Shaping a minibinder to a Bifidobacterium RelE/ParE family toxin

A surface that mixes hydrophobic side chains with charges of both signs poses an awkward problem, because a partner must cover the former without stranding the latter away from water. The site considered here, a strand and neighboring helices on a type II toxin-antitoxin system RelE/ParE family toxin from an unclassified Bifidobacterium, was such a surface. The binder had 80 residues.

Target sequence: MKAKNRSGSYKVEILPSALRDVEQIVTYIAKSLENRSAALRYADNFYTTFEDLAQLPYSRPLYGAPGTLIHEYRRESVGNYEIFYWIEEAPRQVTVARVIYARRDISKQLK

Starting binder sequence: QPPELIFSSDFRLVLIRRFKEGVLFFVFRAEGDEVEVYVRKENGEYRFKTEDGEPVELPEEIAEALIRLAELYRELKEEQ

A model of the two together, with the target as the first chain:
């Protein structure tokens, strides 16, 4: 594992798919759940977390089995949602791909 | 544009931020530098401009996503 002695921060790219995920989540909370304050808090928390990924991106857990996905995804939680991203060390870049409701599979685990 | 064509030297969305006074801006990387791009609604249409006011053309998929986000934020800020 490469050391986290990389003093500079990583560059964070946010894919259009992640932007759409954020827009849909914030809209759902604001409109369907009728909770504007939570919607604004989630939006701010998502963006702050995207910025924070620039610092210690390797310290977050891997997602999925090795070799089953094109990218080696890592995950970071914001409330009930998880941010999925991967790291490209050569360009020192973090790419945020998706933001997904983290509890989608809870029903499978409560059998 | 194919979704997998994320060019390292093209504009890429790096950061989403909100500023005071309701201006929404984004940061893009171009040729190794970060360029701040602001999205504002002017004369009923959303426009993308640099901090210096120069117009910016974005890939359609990215522009559409940013417009939806900008409209959502304006709605949330304007209504209680």
């Amino acid at each position: 594992m490469k050391a986290k002695n990389r003093s500079g921060s990583y560059k964070v790219e946010i894919l259009p798919s992640a932007l759409r995920d954020v827009e849909q989540i914030v809209t759902y909370i604001a409109k369907s759940l009728e909770n504007r304050s939570a919607a604004l808090r989630y939006a701010d928390n998502f963006y702050t977390t995207f910025e924070d990924l620039a610092q210690l991106p390797y310290s977050r857990p891997l997602y999925g089995a090795p070799g089953t996905l094109i990218h080696e995804y890592r995950r970071e939680s914001v409330g009930n949602y998880e941010i999925f991203y991967w790291i490209e060390e050569a360009p020192r870049q973090v790419t945020v791909a998706r933001v997904i409701y983290a509890r989608r599979d809870i029903s499978k685990q409560l059998k | 544009q194919p979704p997998e064509l994320i060019f390292s030297s093209d504009f890429r969305l790096v950061l989403i931020r909100r500023f005071k006074e309701g201006v929404l801006f984004f940061v893009f990387r171009a040729e190794g530098d970060e360029v701040e791009v602001y999205v504002r609604k002017e004369n009923g249409e959303y426009r993308f401009k640099t901090e210096d006011g120069e117009p910016v053309e974005l890939p359609e998929e990215i522009a559409e996503a940013l417009i939806r986000l900008a409209e959502l934020y304006r709605e949330l800020k304007e209504e209680q």

All structures were computed, and every effect on binding was a judgment drawn from a predicted interface rather than a measurement.

In the starting model, the binder's first strand lay along the target's strand, with a backbone hydrogen bond between binder Leu13 and target Ile14. The binder's second helix ran across the target from Pro16 and Leu19 to Arg36 and Leu40. Each candidate carried one mutation and was compared with the running best, initially this starting design.

The first candidate changed Arg17 to Val in the binder's first strand, where the arginine formed a salt bridge with target Glu51. It was expected to be a weaker binder and was set aside. No reliable bound arrangement emerged, so any explanation was tentative, but a short hydrophobic side chain may have been a poor neighbor for an acidic patch.

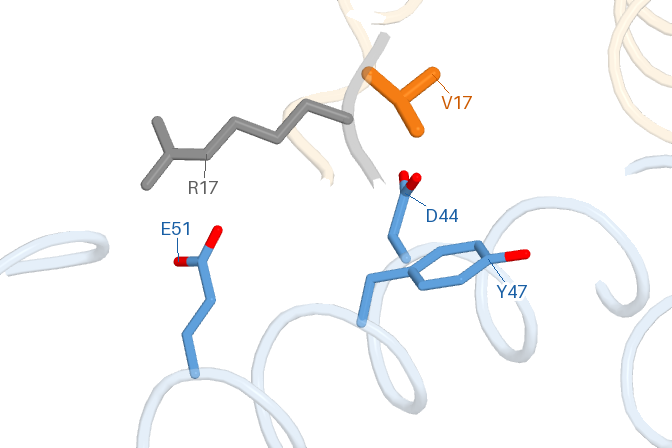
Arg17 to Val near target Asp44, Tyr47 and Glu51, with the old side chain in gray, the new one in orange and target residues in blue. In every panel, a dashed line is a polar contact in that particular model; a bond that most other predictions lack is treated as absent in the text.

Binder Leu15, on the same strand, rested against target Glu51. Changing Leu15 to Glu gave what was expected to be a weaker binder, and the leucine stayed. The model could not place this candidate with confidence. Repulsion between the new carboxylate and that of Glu51 was a plausible cause.

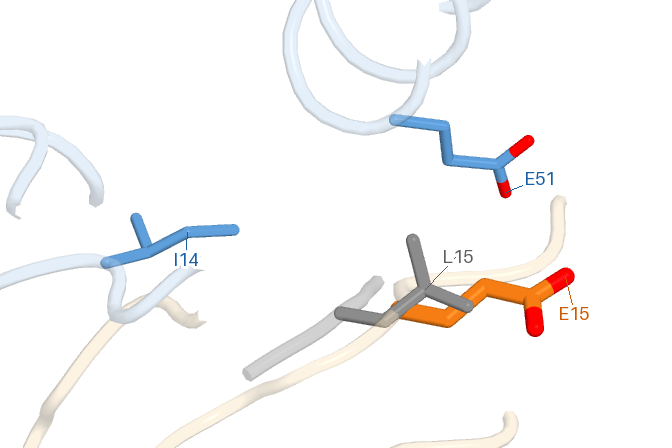
Leu15 to Glu, overlaid on the earlier pose, with target Ile14 and Glu51.

In the binder's second helix, the mutation Glu78 to Gln altered a residue that only grazed target Arg36. The candidate was expected to bind about as well as before and was not adopted. The glutamine made no lasting contact with the target, and the lost charge had presumably been too peripheral to matter.

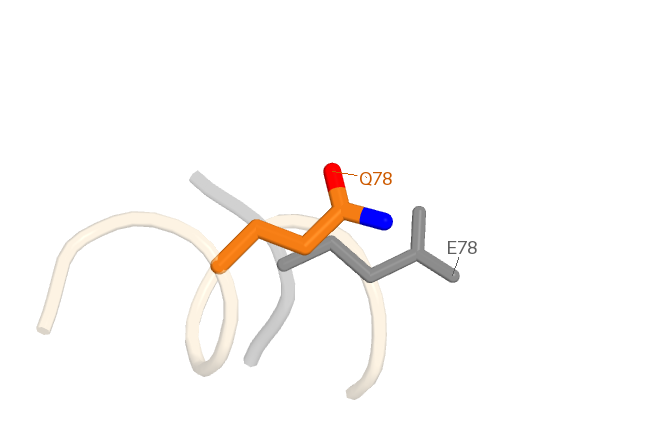
Glu78 to Gln, with no target residue near enough to be drawn.

Ile6 to Val shortened a side chain in the binder's first helix that had no regular contact with the target. Predicted binding was essentially unchanged, so the starting design remained the running best. Valine also stayed clear of the target, and the binder apparently tolerated the missing methylene group.

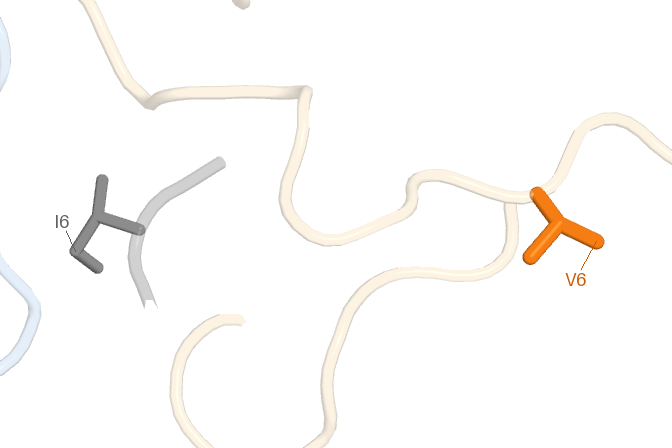
Ile6 to Val, with the old binder overlaid on the new pose and no target residue close enough to show.

Arg68 to Lys exchanged one positive side chain for another in the binder's second helix, where the arginine brushed target Arg20 and Glu23. This candidate was expected to be a stronger binder and became the running best. The lysine settled against Glu23, although binder Arg29 lost a hydrogen bond to target Gln93 and binder Leu69 lost contact with target Leu19. The slimmer lysine may have fitted more comfortably beside the acidic residue.

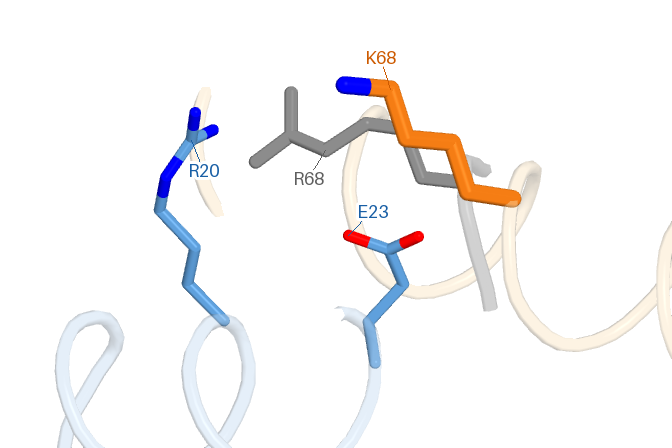
Arg68 to Lys beside target Arg20 and Glu23.

On the binder's second strand, Arg29 lay against target Lys11 despite their like charges. With Arg29 to Asn, the design was expected to be a much weaker binder, and the mutation was discarded. No dependable pose was found. Asparagine may have been too short to replace the arginine's packing, a reminder that neighboring like charges need not mark a defect.

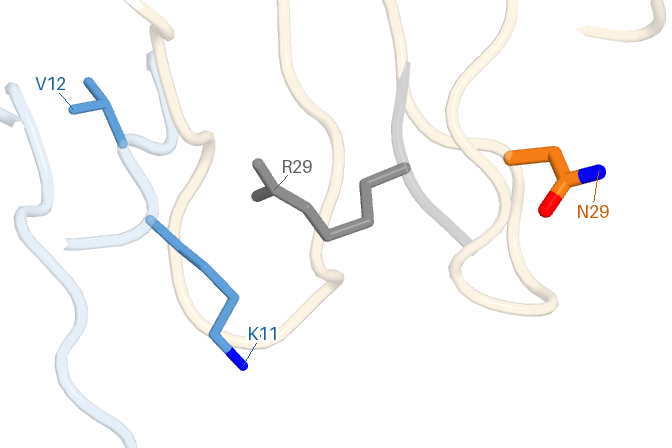
Arg29 to Asn, superimposed on the earlier pose, with target Lys11 and Val12.

Leu69 to Ala cut back a side chain of the binder's second helix that leaned on target Glu23. A much weaker binder was expected, so the leucine was retained. The complex could no longer be modelled confidently. Reducing leucine to a methyl group probably left a gap where the binder's helix met the target.

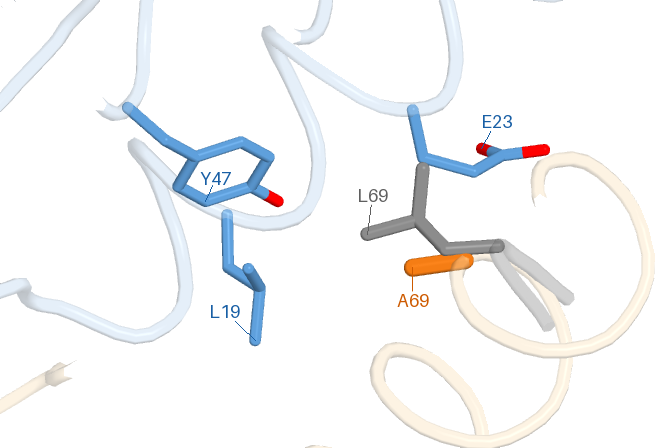
Leu69 to Ala among target Leu19, Glu23 and Tyr47.

Pro3 to Ile changed a loop residue near the binder's amino terminus that made no consistent target contact. The candidate was expected to be a weaker binder and was dropped. Its placement on the target was uncertain. The contacts did not explain this result, though proline may have helped to restrain the binder's own backbone.

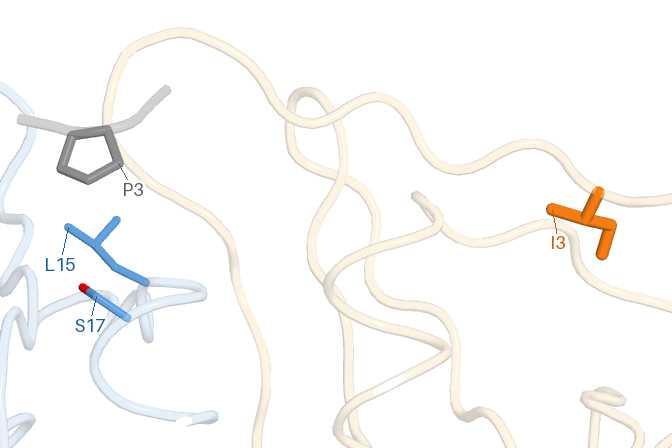
Pro3 to Ile, laid over the earlier pose, near target Leu15 and Ser17.

Ile16 to Tyr put an aromatic ring on the binder's first strand, where isoleucine nestled against target Ile14 and Tyr47. The result was expected to be a weaker binder, leaving the running best unchanged. The binder shifted, the tyrosine merely skimmed target Glu51, and binder Arg17 lost its salt bridge. A large ring with a polar tip seemed ill suited to the space that the compact, hydrophobic isoleucine had filled.

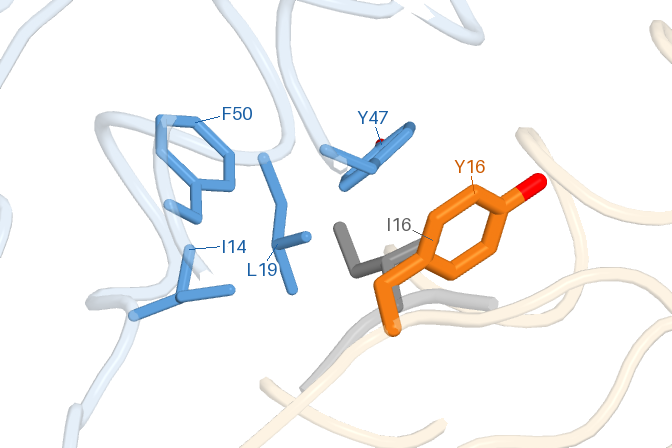
Ile16 to Tyr with target Ile14, Leu19, Tyr47 and Phe50.

At the binder's carboxyl terminus, Gln80 to Met replaced a residue in glancing contact with target Arg36. The candidate was expected to be neither a stronger nor a weaker binder and was not carried forward. Methionine reached target Leu40 only lightly, probably too little to contribute. The salt bridge between binder Arg17 and target Glu51 also disappeared, with no evident net cost.

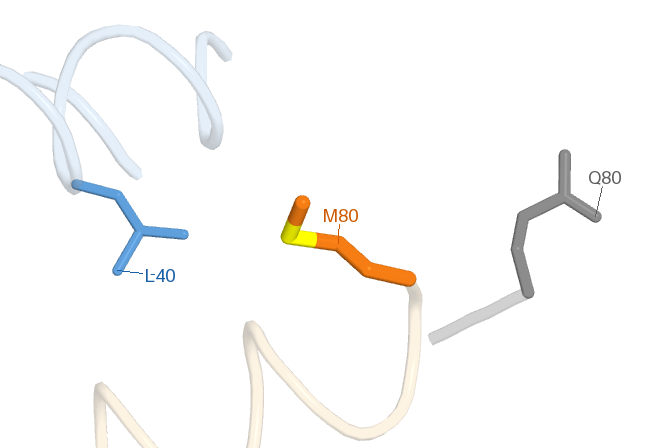
Gln80 to Met near target Leu40, with the old binder superimposed on the new pose.

Arg29 to Lys kept the positive charge of the binder residue that lay against target Lys11. This candidate was expected to be a weaker binder, and arginine stayed. Lysine held no stable target contact, binder Val14 came away from target Val12, and the salt bridge from binder Arg17 was lost. Taken with the asparagine result, this suggested that arginine's reach and flat guanidinium group mattered more than charge alone.

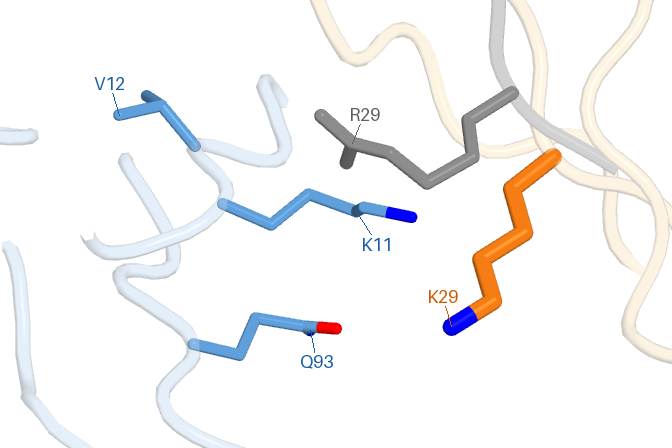
Arg29 to Lys with target Lys11, Val12 and Gln93.

In the running best, Glu79 of the binder's second helix engaged target Arg36 through packing, a backbone hydrogen bond and a salt bridge. Glu79 to Gln was expected to give a weaker binder and was rejected. Glutamine still touched Arg36 and hydrogen bonded to it, but the ion pair was gone, as was the contact between binder Arg29 and target Lys11. The charge seemed to count here, unlike at the barely engaged Glu78 next door.

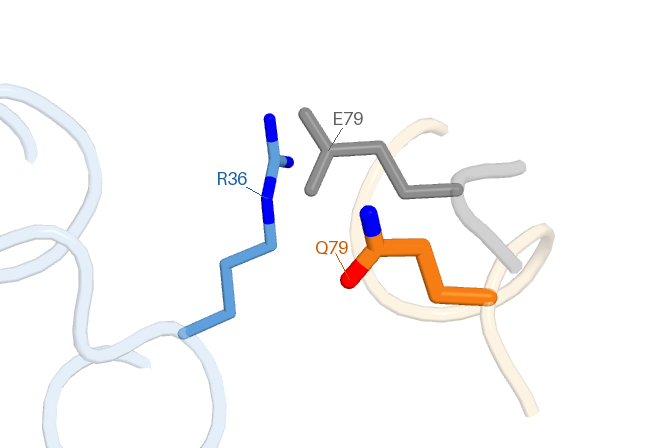
Glu79 to Gln beside target Arg36.

Ala65 to Pro altered a residue of the binder's second helix that sat against target Leu19. The candidate was expected to be a stronger binder, and it took over as the running best, with Lys68 retained. Proline touched both Leu19 and Glu23 of the target, while binder Ile62 lost contact with target Pro16. Proline often disrupts helices but can be accommodated near their beginnings, and here its ring probably supplied extra packing surface.

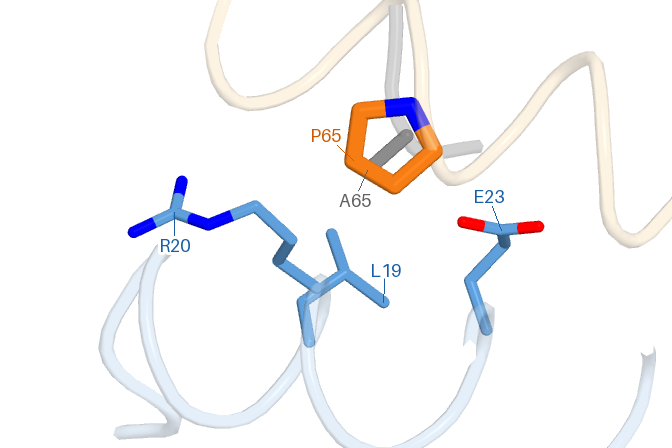
Ala65 to Pro facing target Leu19, Arg20 and Glu23.

Ile16 to Glu placed a charge at the binder position that contacted target Ile14 and Tyr47. This was expected to be a much weaker binder and was abandoned. Glutamate found no steady partner, and the binder moved. Although binder Leu15 now reached target Tyr47, binder Arg12 parted from target Glu13, and binder Leu13 lost its backbone hydrogen bond to target Ile14. The cost of burying a carboxylate probably disturbed the strand pairing. Like the tyrosine result, this pointed to a need for a compact hydrophobic residue.

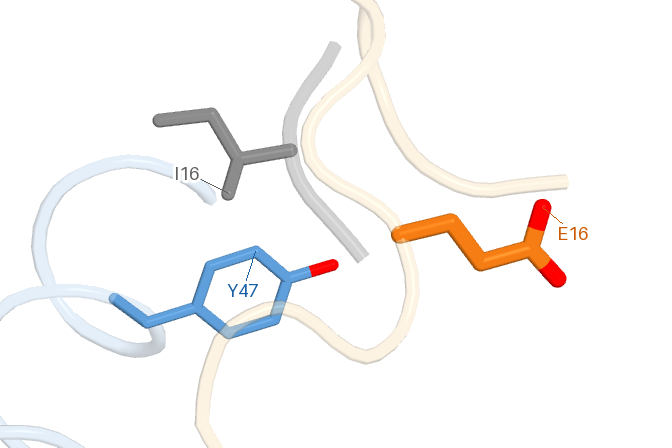
Ile16 to Glu near target Tyr47, with the old binder laid over the new pose.

Arg17 to Lys substituted another basic residue at the binder's salt bridge with target Glu51. The candidate was expected to be a comparable binder, and the running best stood. Lysine made no persistent target contact, so the bridge itself appeared dispensable. The earlier valine result may instead have reflected a preference for a long, polar or positive side chain here.

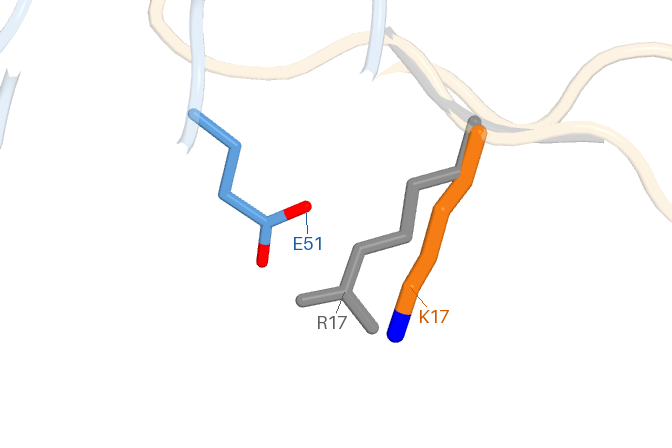
Arg17 to Lys near target Glu51.

Leu15 to Ala trimmed the binder side chain that rested on target Glu51. A stronger binder was expected, and Ala15 joined Lys68 and Pro65 in the running best. Alanine still touched Glu51, although binder Ile16 lost its contact with target Ile14 in this model. A small neutral group may have crowded the carboxylate less than leucine did, without the repulsion that glutamate would bring.

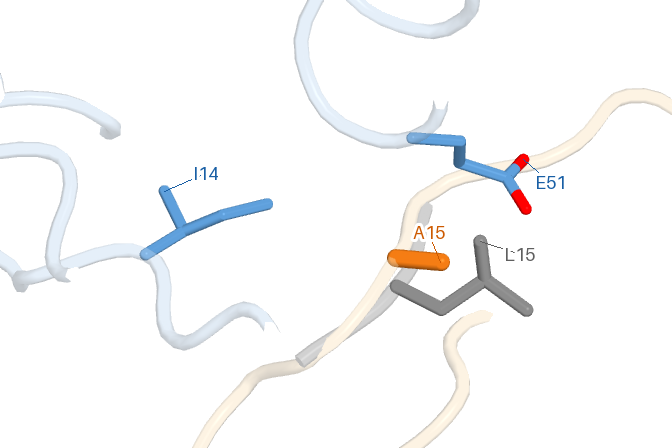
Leu15 to Ala with target Ile14 and Glu51.

Binder Arg12, in the first strand, lay against target Glu13 and formed a salt bridge with it. After the mutation Arg12 to Lys, the design was expected to be an equally good binder, and the change was not kept. Lysine preserved both interactions, suggesting that either long cation could serve.

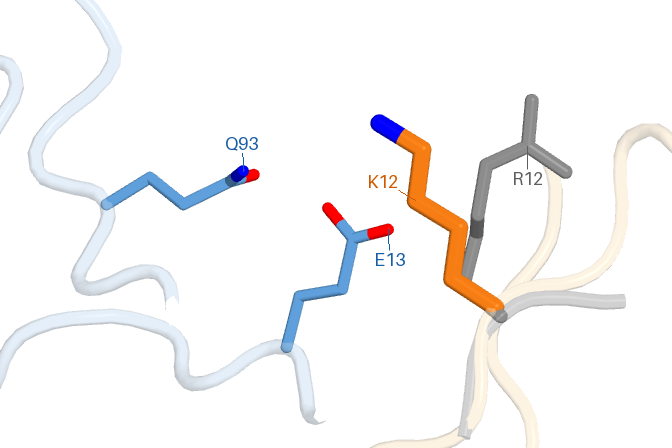
Arg12 to Lys with target Glu13 and Gln93.

Leu13 to Met changed the binder residue that hydrogen bonded through its backbone to target Ile14 and packed against Ile14 and Leu19. The candidate was expected to be a weaker binder and was passed over. Methionine made only fleeting contact with target Val12, Glu13 and Ile14. Its flexible, unbranched chain probably filled the hydrophobic patch less snugly and so gave the strand pairing less support.

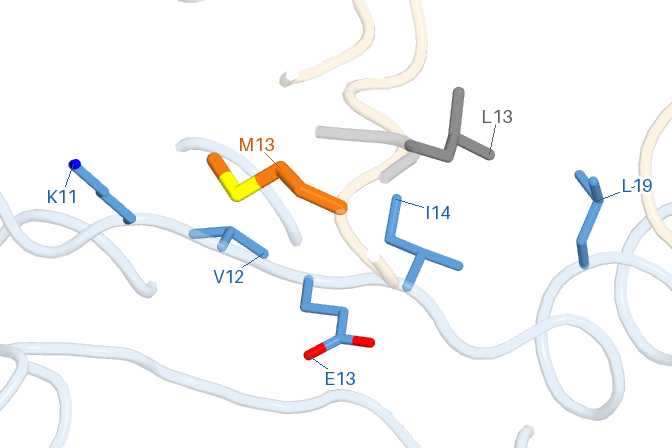
Leu13 to Met with target Lys11, Val12, Glu13, Ile14 and Leu19.

Ile62 to Tyr changed a residue early in the binder's second helix, which was again touching target Pro16 in the running best. This candidate was expected to be a stronger binder and became the new running best. Tyrosine contacted the same proline, so no new partner explained the gain. Aromatic rings often stack well on proline, and a broader contact may have been responsible.

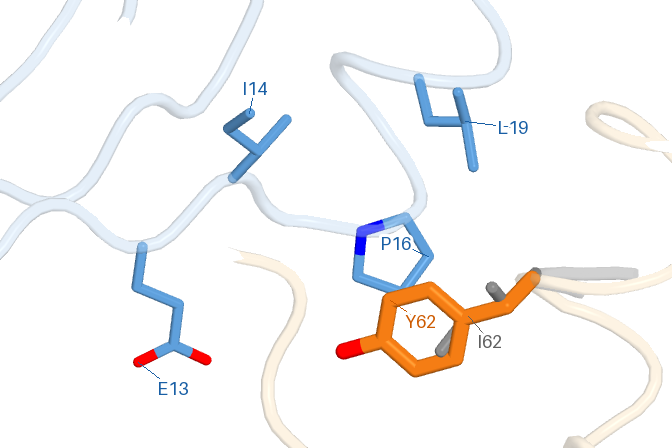
Ile62 to Tyr near target Glu13, Ile14, Pro16 and Leu19.

The best design overall thus combined Leu15 to Ala, Ile62 to Tyr, Ala65 to Pro and Arg68 to Lys. It was expected to be a much stronger binder than the starting design, and its interface was predicted with confidence.

Final binder sequence: QPPELIFSSDFRLVAIRRFKEGVLFFVFRAEGDEVEVYVRKENGEYRFKTEDGEPVELPEEYAEPLIKLAELYRELKEEQ

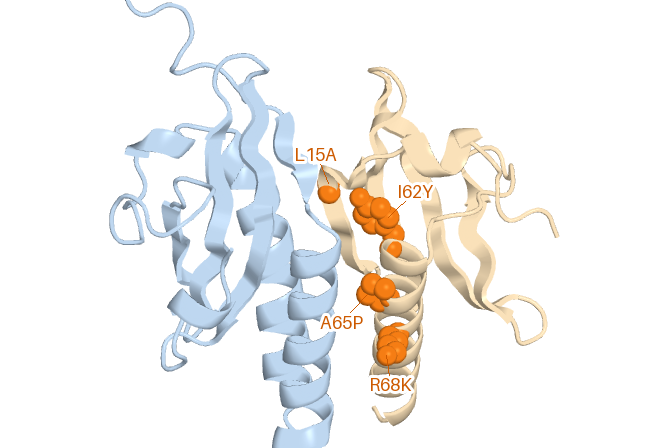
The whole final complex, with the target in pale blue, the binder in pale orange and the side chains that differ from the start as orange spheres.

Along the target's strand, the predictions favored backbone pairing supported by branched hydrophobic side chains, with binder Leu13 against target Ile14 and Leu19, and binder Ile16 against target Ile14 and Tyr47. Around these, they favored a small neutral residue at binder position 15, arginine or lysine at 12 and 17, and specifically arginine at 29, beside target Lys11.

On the binder's helix, they favored an aromatic ring at 62 over target Pro16, proline at 65 against target Leu19 and Glu23, lysine at 68 and leucine at 69 against Glu23, and an acid at 79, whose pairing with target Arg36 appeared in an earlier model but not the final one. Binder Leu66, Leu72, Tyr73 and Leu76 extended the packing, and binder Arg18 and Glu75 paired with target Asp44 and Lys31, respectively, though none of these was varied.

The changes to avoid, according to the predictions, were an acid at binder position 15 or 16, a bulky ring at 16, methionine at 13, valine at 17, shorter side chains at 29 or 69, neutralizing Glu79, and replacing Pro3 with isoleucine.